# Fitting a helical minibinder to a response regulator

A surface that mixes acidic and nonpolar side chains poses a chemical problem: a binder must cover the exposed hydrocarbon without stranding nearby carboxylates away from water or a partner. The site studied here, on a response regulator from a Sphingobacteriaceae bacterium, was of this kind. All structures and binding effects described below were predicted computationally, and none is an experimental finding.

Target sequence: MRKILVIDDDTGVLELVEEILNYEGYQVVPLTFCQDILLTISQYDPALIIMDYFLNGINGGALCQLIKQTDATAHLPVLLYSAYPDIKRDLDHFGCDAFLAKPFDITELTQTVSTLLQMNADFLI

Starting binder, 64 residues: DERRRKRRAVLRLLLDLAKSGNFEGIKELYDEILSDPDVDPEDIRFFQYVFSFLWEAAKKKQKQ

Predicted starting complex, target first:
């Protein structure tokens, strides 16, 4: 079963997202913080990474850039979400594959995740 | 534990109601949770957050 890594220091949002994805049949690795994203990816081997843009002193966009600039991880789809929709204008700079403005609808989340997971599956063929 | 199982079950009911667009059902379940003396205060805070999140997302969708 393919894993979805979800990183968000807001435990309420994190638990909600985990349950939504579990309800749809996905396996979720929920983390409230991430010191080393590349090590974390190596440890959990996720098929998709979901991050809050504002991660308690760490910029999720900067983590996304690092993922995309690293050959071993650049193929992994990254979904960013934020309460601040204005960062939509800067998404090309971060290189994320999708963005959701909080609060997002359940269907917005599950449809985006399904699309991104299909994108990764196509890469590996 | 039993508390975690109950919280997950209630959250699933809220998600079912949200997917069907049943906002009156969401409010009724939320009010029932807030009035239940056996619900752990930490769980009340969690459901207050979840309700606000689902309610605001639904209001945003209705304005489309």
């Amino acid at each position: 079963m393919r894993k979805i890594l979800v990183i968000d220091d807001d435990t309420g949002v994190l638990e909600l997202v985990e349950e939504i994805l579990n309800y749809e049949g996905y396996q979720v690795v929920p983390l409230t913080f991430c010191q080393d994203i590349l090590l974390t990816i190596s440890q959990y081997d996720p098929a998709l990474i979901i991050m809050d843009y504002f991660l308690n002193g760490i910029n999720g966009g900067a983590l996304c850039q690092l993922i995309k600039q690293t050959d071993a991880t650049a193929h992994l789809p990254v979904l960013l979400y934020s309460a601040y929709p204005d960062i939509k204008r800067d998404l090309d700079h971060f290189g994320c594959d999708a963005f959701l403005a909080k609060p997002f609808d359940i269907t917005e989340l599950t449809q985006t995740v399904s699309t991104l997971l299909q994108m990764n599956a196509d890469f590996l063929i | 534990d039993e508390r975690r199982r109950k919280r997950r079950a209630v959250l699933r009911l809220l998600l079912d109601l949200a997917k069907s667009g049943n906002f009156e059902g969401i409010k009724e379940l939320y009010d029932e949770i807030l009035s239940d003396p056996d619900v752990d205060p930490e769980d009340i805070r969690f459901f207050q957050y979840v309700f606000s999140f689902l309610w605001e997302a639904a209001k945003k969708k209705q304005k489309q």

The binder's first helix lay along target helical residues E15, E19, I20 and Y23. Its third helix ran from target G12 and V13, past L16, to the loop containing P103, F104 and D105, and both helices met target I106. Each round introduced mutations into the baseline, the best binder so far, and was judged against it.

## The nonpolar centre and the contact near target D10

Round 1 introduced L15I and A18V into the first helix, and the predicted complex seemed much more tightly bound. Binder I15 kept the leucine's contacts with target E19, I20 and I106 and added Y23, while V18 rested against I106, which alanine had only grazed. Binder L11 also gained target E15 and L16, and binder Y49 reached target D10. The β-branched side chains probably filled the space around I106 better, although their contributions could not be separated. Both were carried forward.

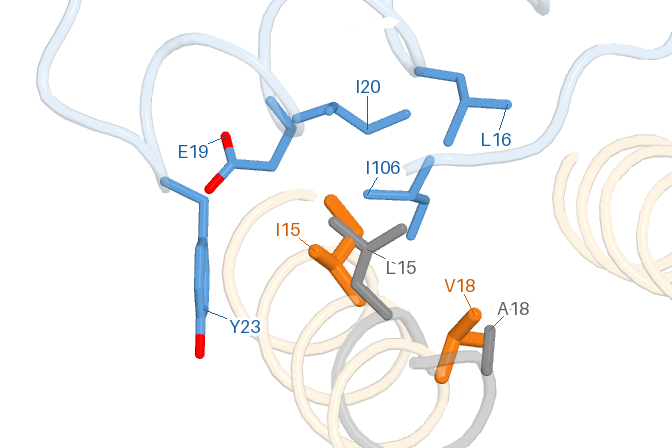
L15I and A18V near target L16, E19, I20, Y23 and I106, with old side chains in gray, new ones in orange and target residues in blue. In every panel, a dashed line is a polar contact in that particular model; the text follows the consensus of the predictions, so the two can differ.

In round 2, the L11D and Y49L variant looked like a far worse binder in the prediction, and it could not be placed reliably on the target. Binder L11 had lain against target E15, L16 and E19, where an aspartate would presumably be repelled. On the third helix, Y49 had covered target D10, G12 and V13 and hydrogen-bonded to D10, which leucine cannot do. Either change could have been responsible.

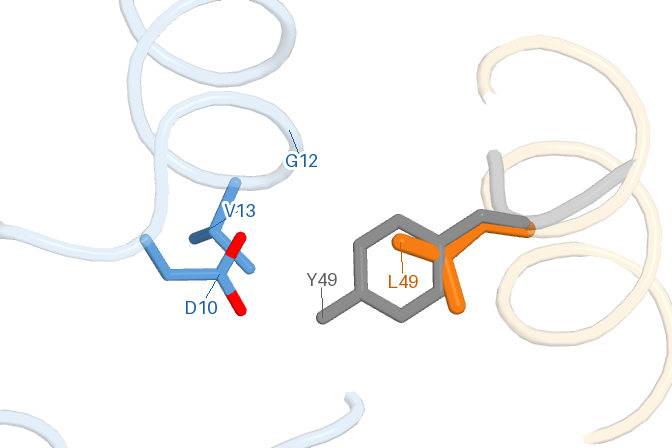
Y49L beside target D10, G12 and V13, with the variant laid onto the earlier design's pose.

Round 3 paired R7F with Y49H, and the modelled hold on the target became much looser, again without a dependable binding arrangement. Phenylalanine could not replace the salt bridge from binder R7 to target E15. Histidine can donate a hydrogen bond, but it is shorter than tyrosine and may have been unable to span target D10, G12 and V13.

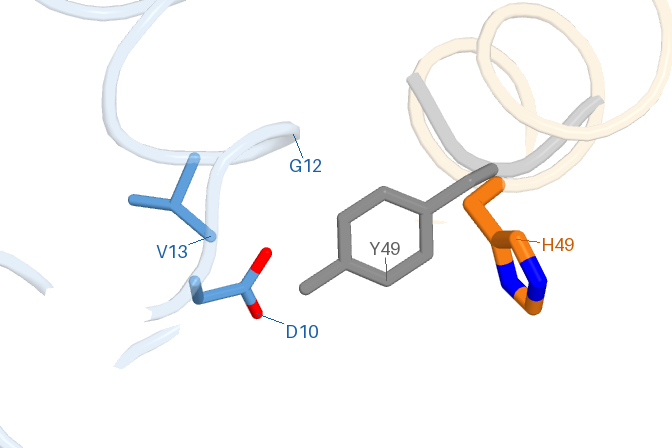
Y49H beside target D10, G12 and V13, with the variant superimposed on the earlier design's pose.

Round 4 combined R7N with Y49L, and this variant was predicted to bind far worse. Binder N7 made no lasting contact in place of the bridge to target E15, and L49 touched only G12. Binder L11 also lost target E15 and L16, and binder K19 lost Y23. Every replacement of Y49 had accompanied a large decline, suggesting that its ring and hydroxyl mattered, though it was never changed alone.

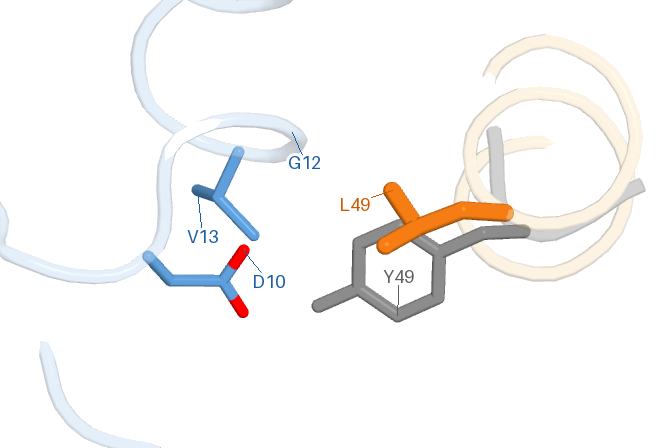
Y49L with target D10, G12 and V13.

## The polar rim

Round 5 brought in R8N and E56M, giving a variant that might well, by the prediction, bind far less tightly. Old and new side chains alike only brushed the target, position 8 at E19 and position 56 at P103, and binder L11 lost target E15. These small changes did not explain so large an effect, though removing a positive charge near an acidic surface may have contributed.

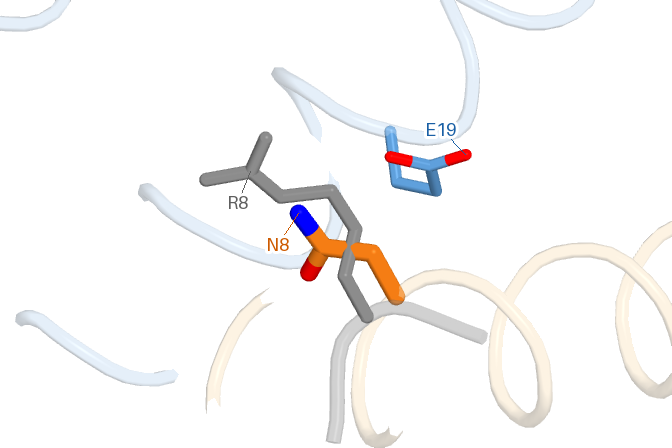
R8N next to target E19.

For D16H with K61W, in round 6, the computed result was poorer binding. Binder H16 kept a hydrogen bond to target Y23 but no longer packed against it. W61 exchanged a salt bridge with target D105 for contact with T107. Nearby, binder E56 settled against target P103, but A57 lost P103 and F104, and K60 lost its hydrogen bond to the target A101 backbone. The bulky indole may have disturbed the third helix's fit against the loop.

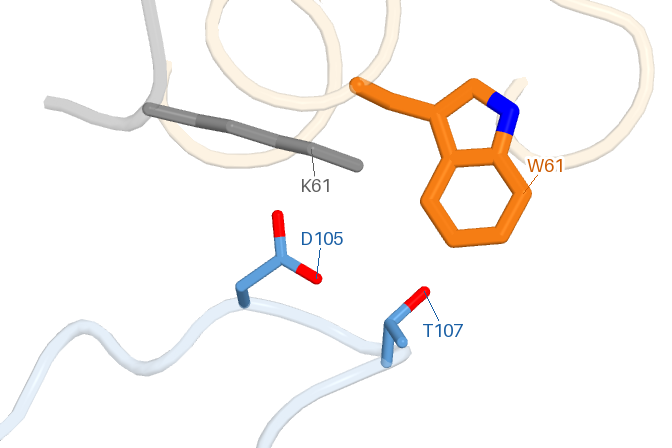
K61W near target D105 and T107, with the old binder laid onto the new pose.

With R12K and K60M in round 7, the modelled complex seemed more loosely bound. Binder R12 had formed a salt bridge with target E19 and leaned on Y23, whereas the shorter lysine scarcely reached either. M60 lay against target P103 but gave up the hydrogen bonds to the A101 and P103 backbone. Binder L11 lost target L16, and a new bridge from binder R8 to target E19 apparently did not compensate.

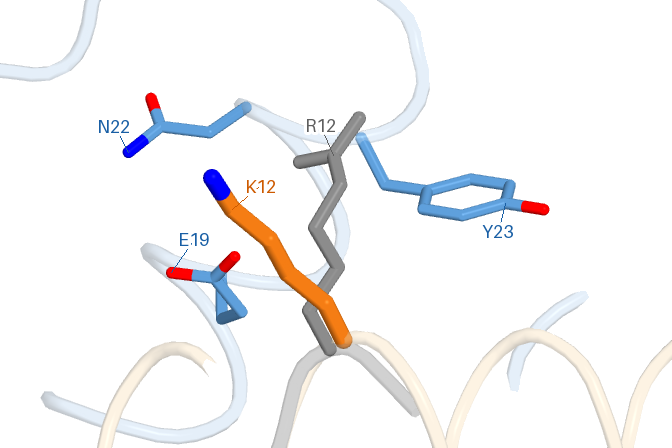
R12K with target E19, N22 and Y23.

The R7K and D16E variant of round 8 looked like neither a better nor a worse binder in the model. Binder K7 preserved the salt bridge to target E15, suggesting that either positive side chain could serve there. Binder E16 still rested on target Y23 without the aspartate's hydrogen bond, and binder L11 lost target E15. The baseline was retained.

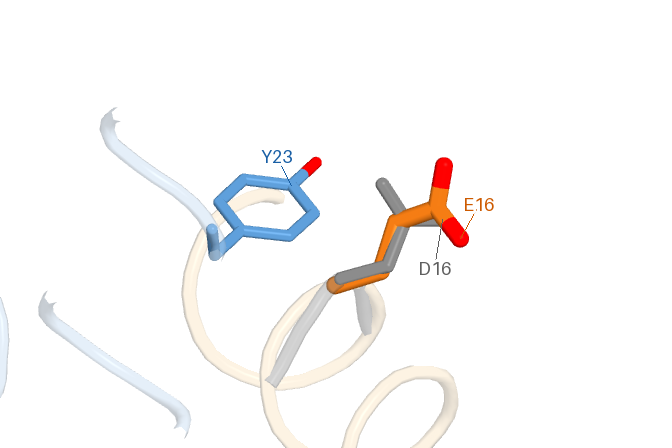
D16E beside target Y23.

## The surfaces around target Y23, P103 and L16

Round 9 introduced D1S and K19L, and the predicted hold on the target tightened. Position 1, in the binder's terminal loop, stayed clear of the target. Binder L19 kept the lysine's contacts with target Y23 and I106 while giving up a salt bridge to E24. Leucine plausibly suited these nonpolar neighbours better, and exposed salt bridges often contribute little, but an indirect effect of D1S could not be excluded. Both mutations entered the baseline.

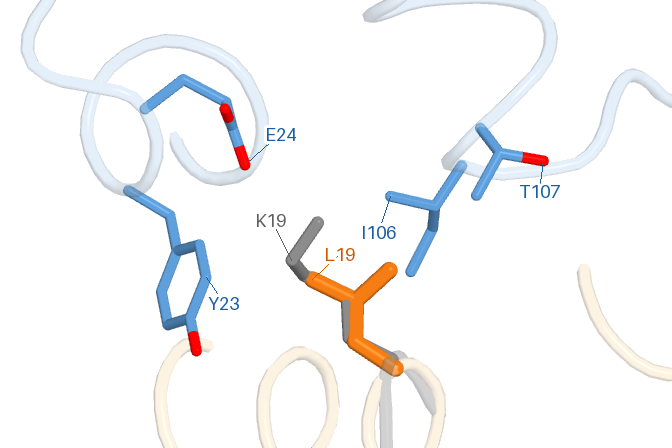
K19L among target Y23, E24, I106 and T107.

In round 10, L11G and A57V gave a variant expected to bind far worse, for which no trustworthy complex emerged. Glycine removed the side chain covering target E15, L16 and E19, and it tends to destabilise helices. Binder A57 had sat close against target P103, F104 and D105, where valine may have been too large. As in round 2, loss of L11 was a plausible but unisolated cause.

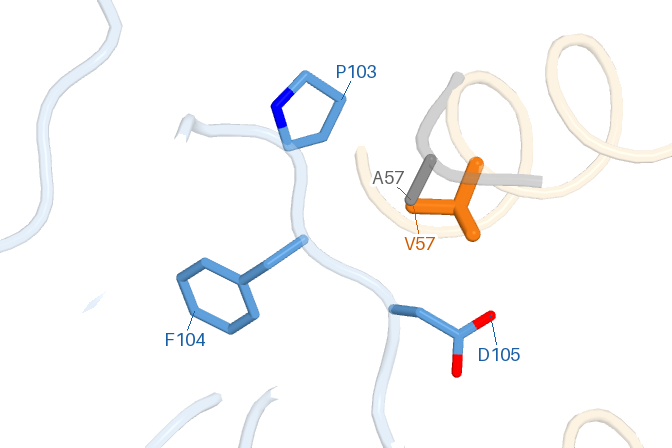
A57V facing target P103, F104 and D105.

Round 11 tested L19V with K60I, and the model suggested that this variant might well bind as tightly as the baseline. Binder V19 still met target Y23 and I106. I60 traded the backbone hydrogen bonds for packing against target P103, and binder R8 gained a salt bridge to target E15. Those hydrogen bonds thus appeared dispensable, making R12K the likelier source of the decline in round 7. Neither mutation was kept.

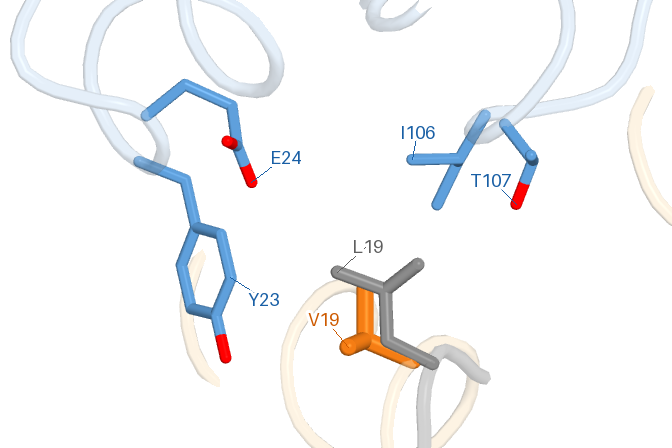
L19V among target Y23, E24, I106 and T107.

For L19Y with F53Y, in round 12, the predicted result was much poorer binding. Binder F53 had nestled among target V13, L16, K102, P103 and F104. Tyrosine kept L16 and P103 and hydrogen-bonded to the F104 backbone, but lost the other packing. Binder Y19 added a hydrogen bond to target E24, yet binder R12 and D16 lost their packing on Y23, and I15 lost I106. The larger side chains seemed to have gained polar contacts at the expense of close fit.

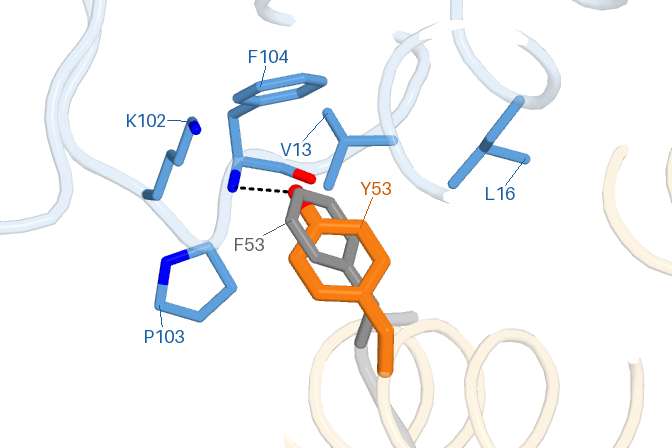
F53Y with target V13, L16, K102, P103 and F104.

With E32A and V50I in round 13, the computed complex seemed more tightly bound. Position 32, on the binder's second helix, had no sustained target contact before or after. Binder I50 touched target L16, as valine had, so the contacts alone did not explain the gain. Its extra carbon may have improved packing, while alanine may have stabilised the second helix. Both were carried forward.

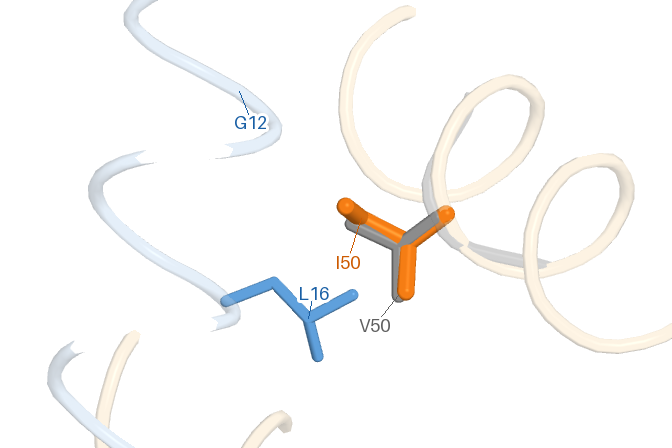
V50I near target G12 and L16.

## The Y23 contact and positions behind the interface

The I15L and D16G variant of round 14 looked like a worse binder in the prediction. Restoring leucine at binder position 15 preserved contact with target E19, I20 and I106 but lost Y23. Binder G16 hardly touched that ring, which the aspartate had both packed against and hydrogen-bonded. Both mutations therefore uncovered Y23, a likely reason for the decline, and glycine may also have weakened the helix.

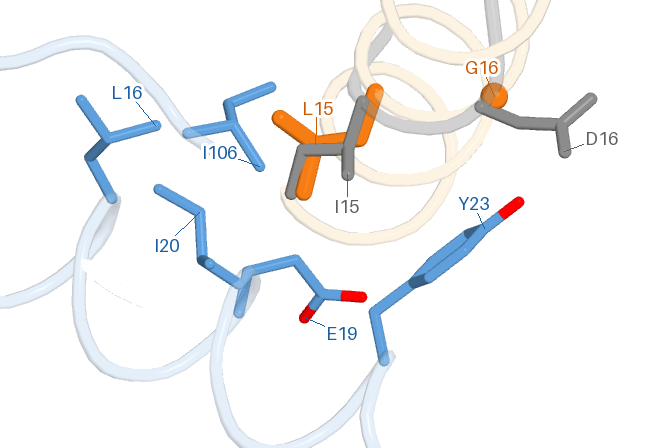
I15L and D16G with target L16, E19, I20, Y23 and I106.

Round 15 introduced L14F and S52R, and the modelled hold became much looser. Neither position, on the first and third helices respectively, engaged the target consistently before or after. Nevertheless, binder Y49 lost its packing on target D10, and binder A57 lost D105. The effect was presumably indirect, perhaps a shift in how the binder's helices fitted together.

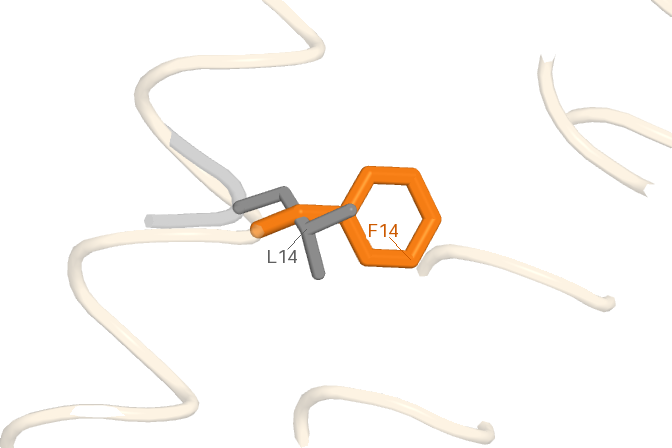
L14F, with no target residue close enough to be drawn.

Round 16 paired D16E with S52R, and the variant was predicted to bind about as well as the baseline, which stayed in place. Binder E16 again lay on target Y23 without a hydrogen bond, and R52 remained out of contact. This tolerance of S52R pointed to the bulkier L14F as the more probable cause in round 15.

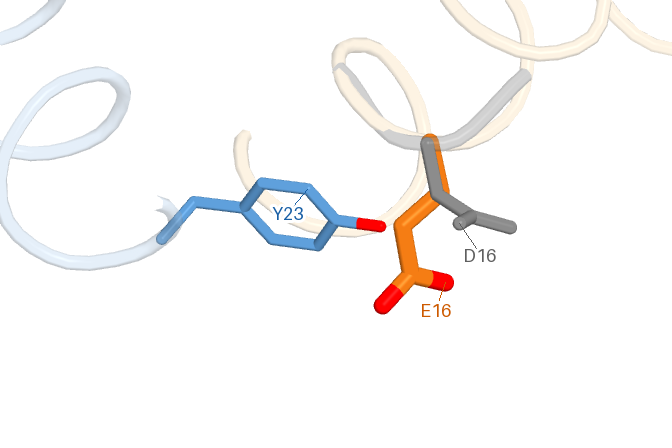
D16E next to target Y23.

Round 17 combined D16E with W55V, and by the prediction this variant too might well bind as tightly as the baseline. Position 55, on the third helix, held no stable target contact as either residue. Binder E16 once more kept only its packing on target Y23, suggesting that the hydrogen bond was not essential. The baseline was unchanged.

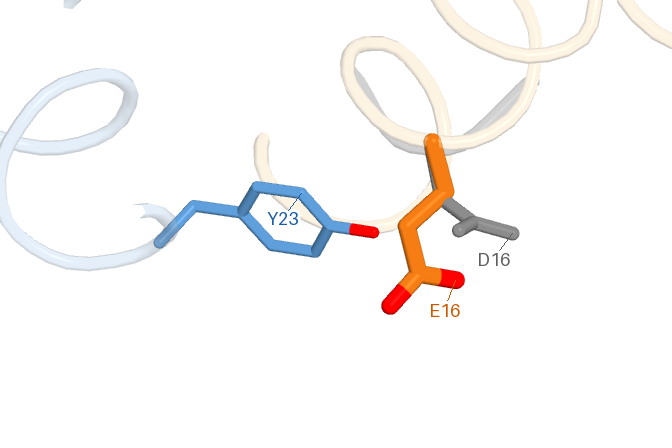
D16E against target Y23.

## What the target wants from a binder

The best design came from round 13 and carried D1S, L15I, A18V, K19L, E32A and V50I. Its interface was modelled with confidence, and it was predicted to bind far better than the starting design.

Final binder: SERRRKRRAVLRLLIDLVLSGNFEGIKELYDAILSDPDVDPEDIRFFQYIFSFLWEAAKKKQKQ

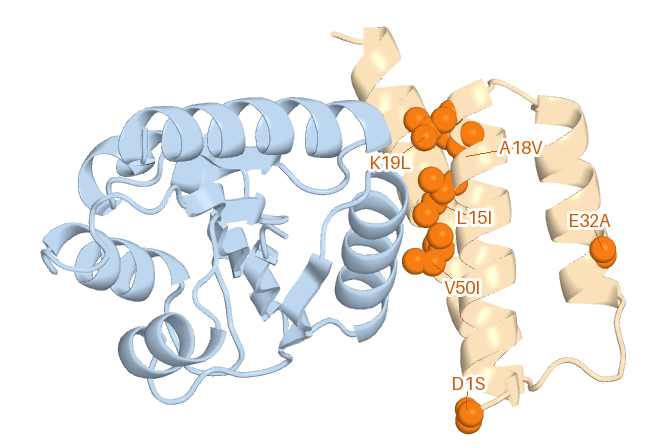
The whole final complex, with the target in pale blue, the binder in pale orange and side chains that differ from the start as orange spheres.

Because mutations came in pairs, preferences at single positions remained inferences. The predictions favoured compact aliphatic side chains around target Y23 and I106: isoleucine at binder position 15, valine at 18, and leucine or valine at 19. Over target L16 they favoured binder L11, I50 and F53, with a small A57 against the P103 loop and Y49 reaching target D10.

At the rim, they favoured positive partners for the target's carboxylates: arginine or lysine at binder position 7 for E15, R8 for E18 and E19, and K61 for D105. Target Y23 was well served by binder R12 and either aspartate or glutamate at 16, while position 60 tolerated isoleucine.

The predictions argued against an acid or glycine at binder position 11, shorter replacements for Y49, loss of positive charge facing the acidic helix, and added bulk at 14, 53 or 57. Above all, they disfavoured new hydrogen bonds that came at the cost of close nonpolar packing.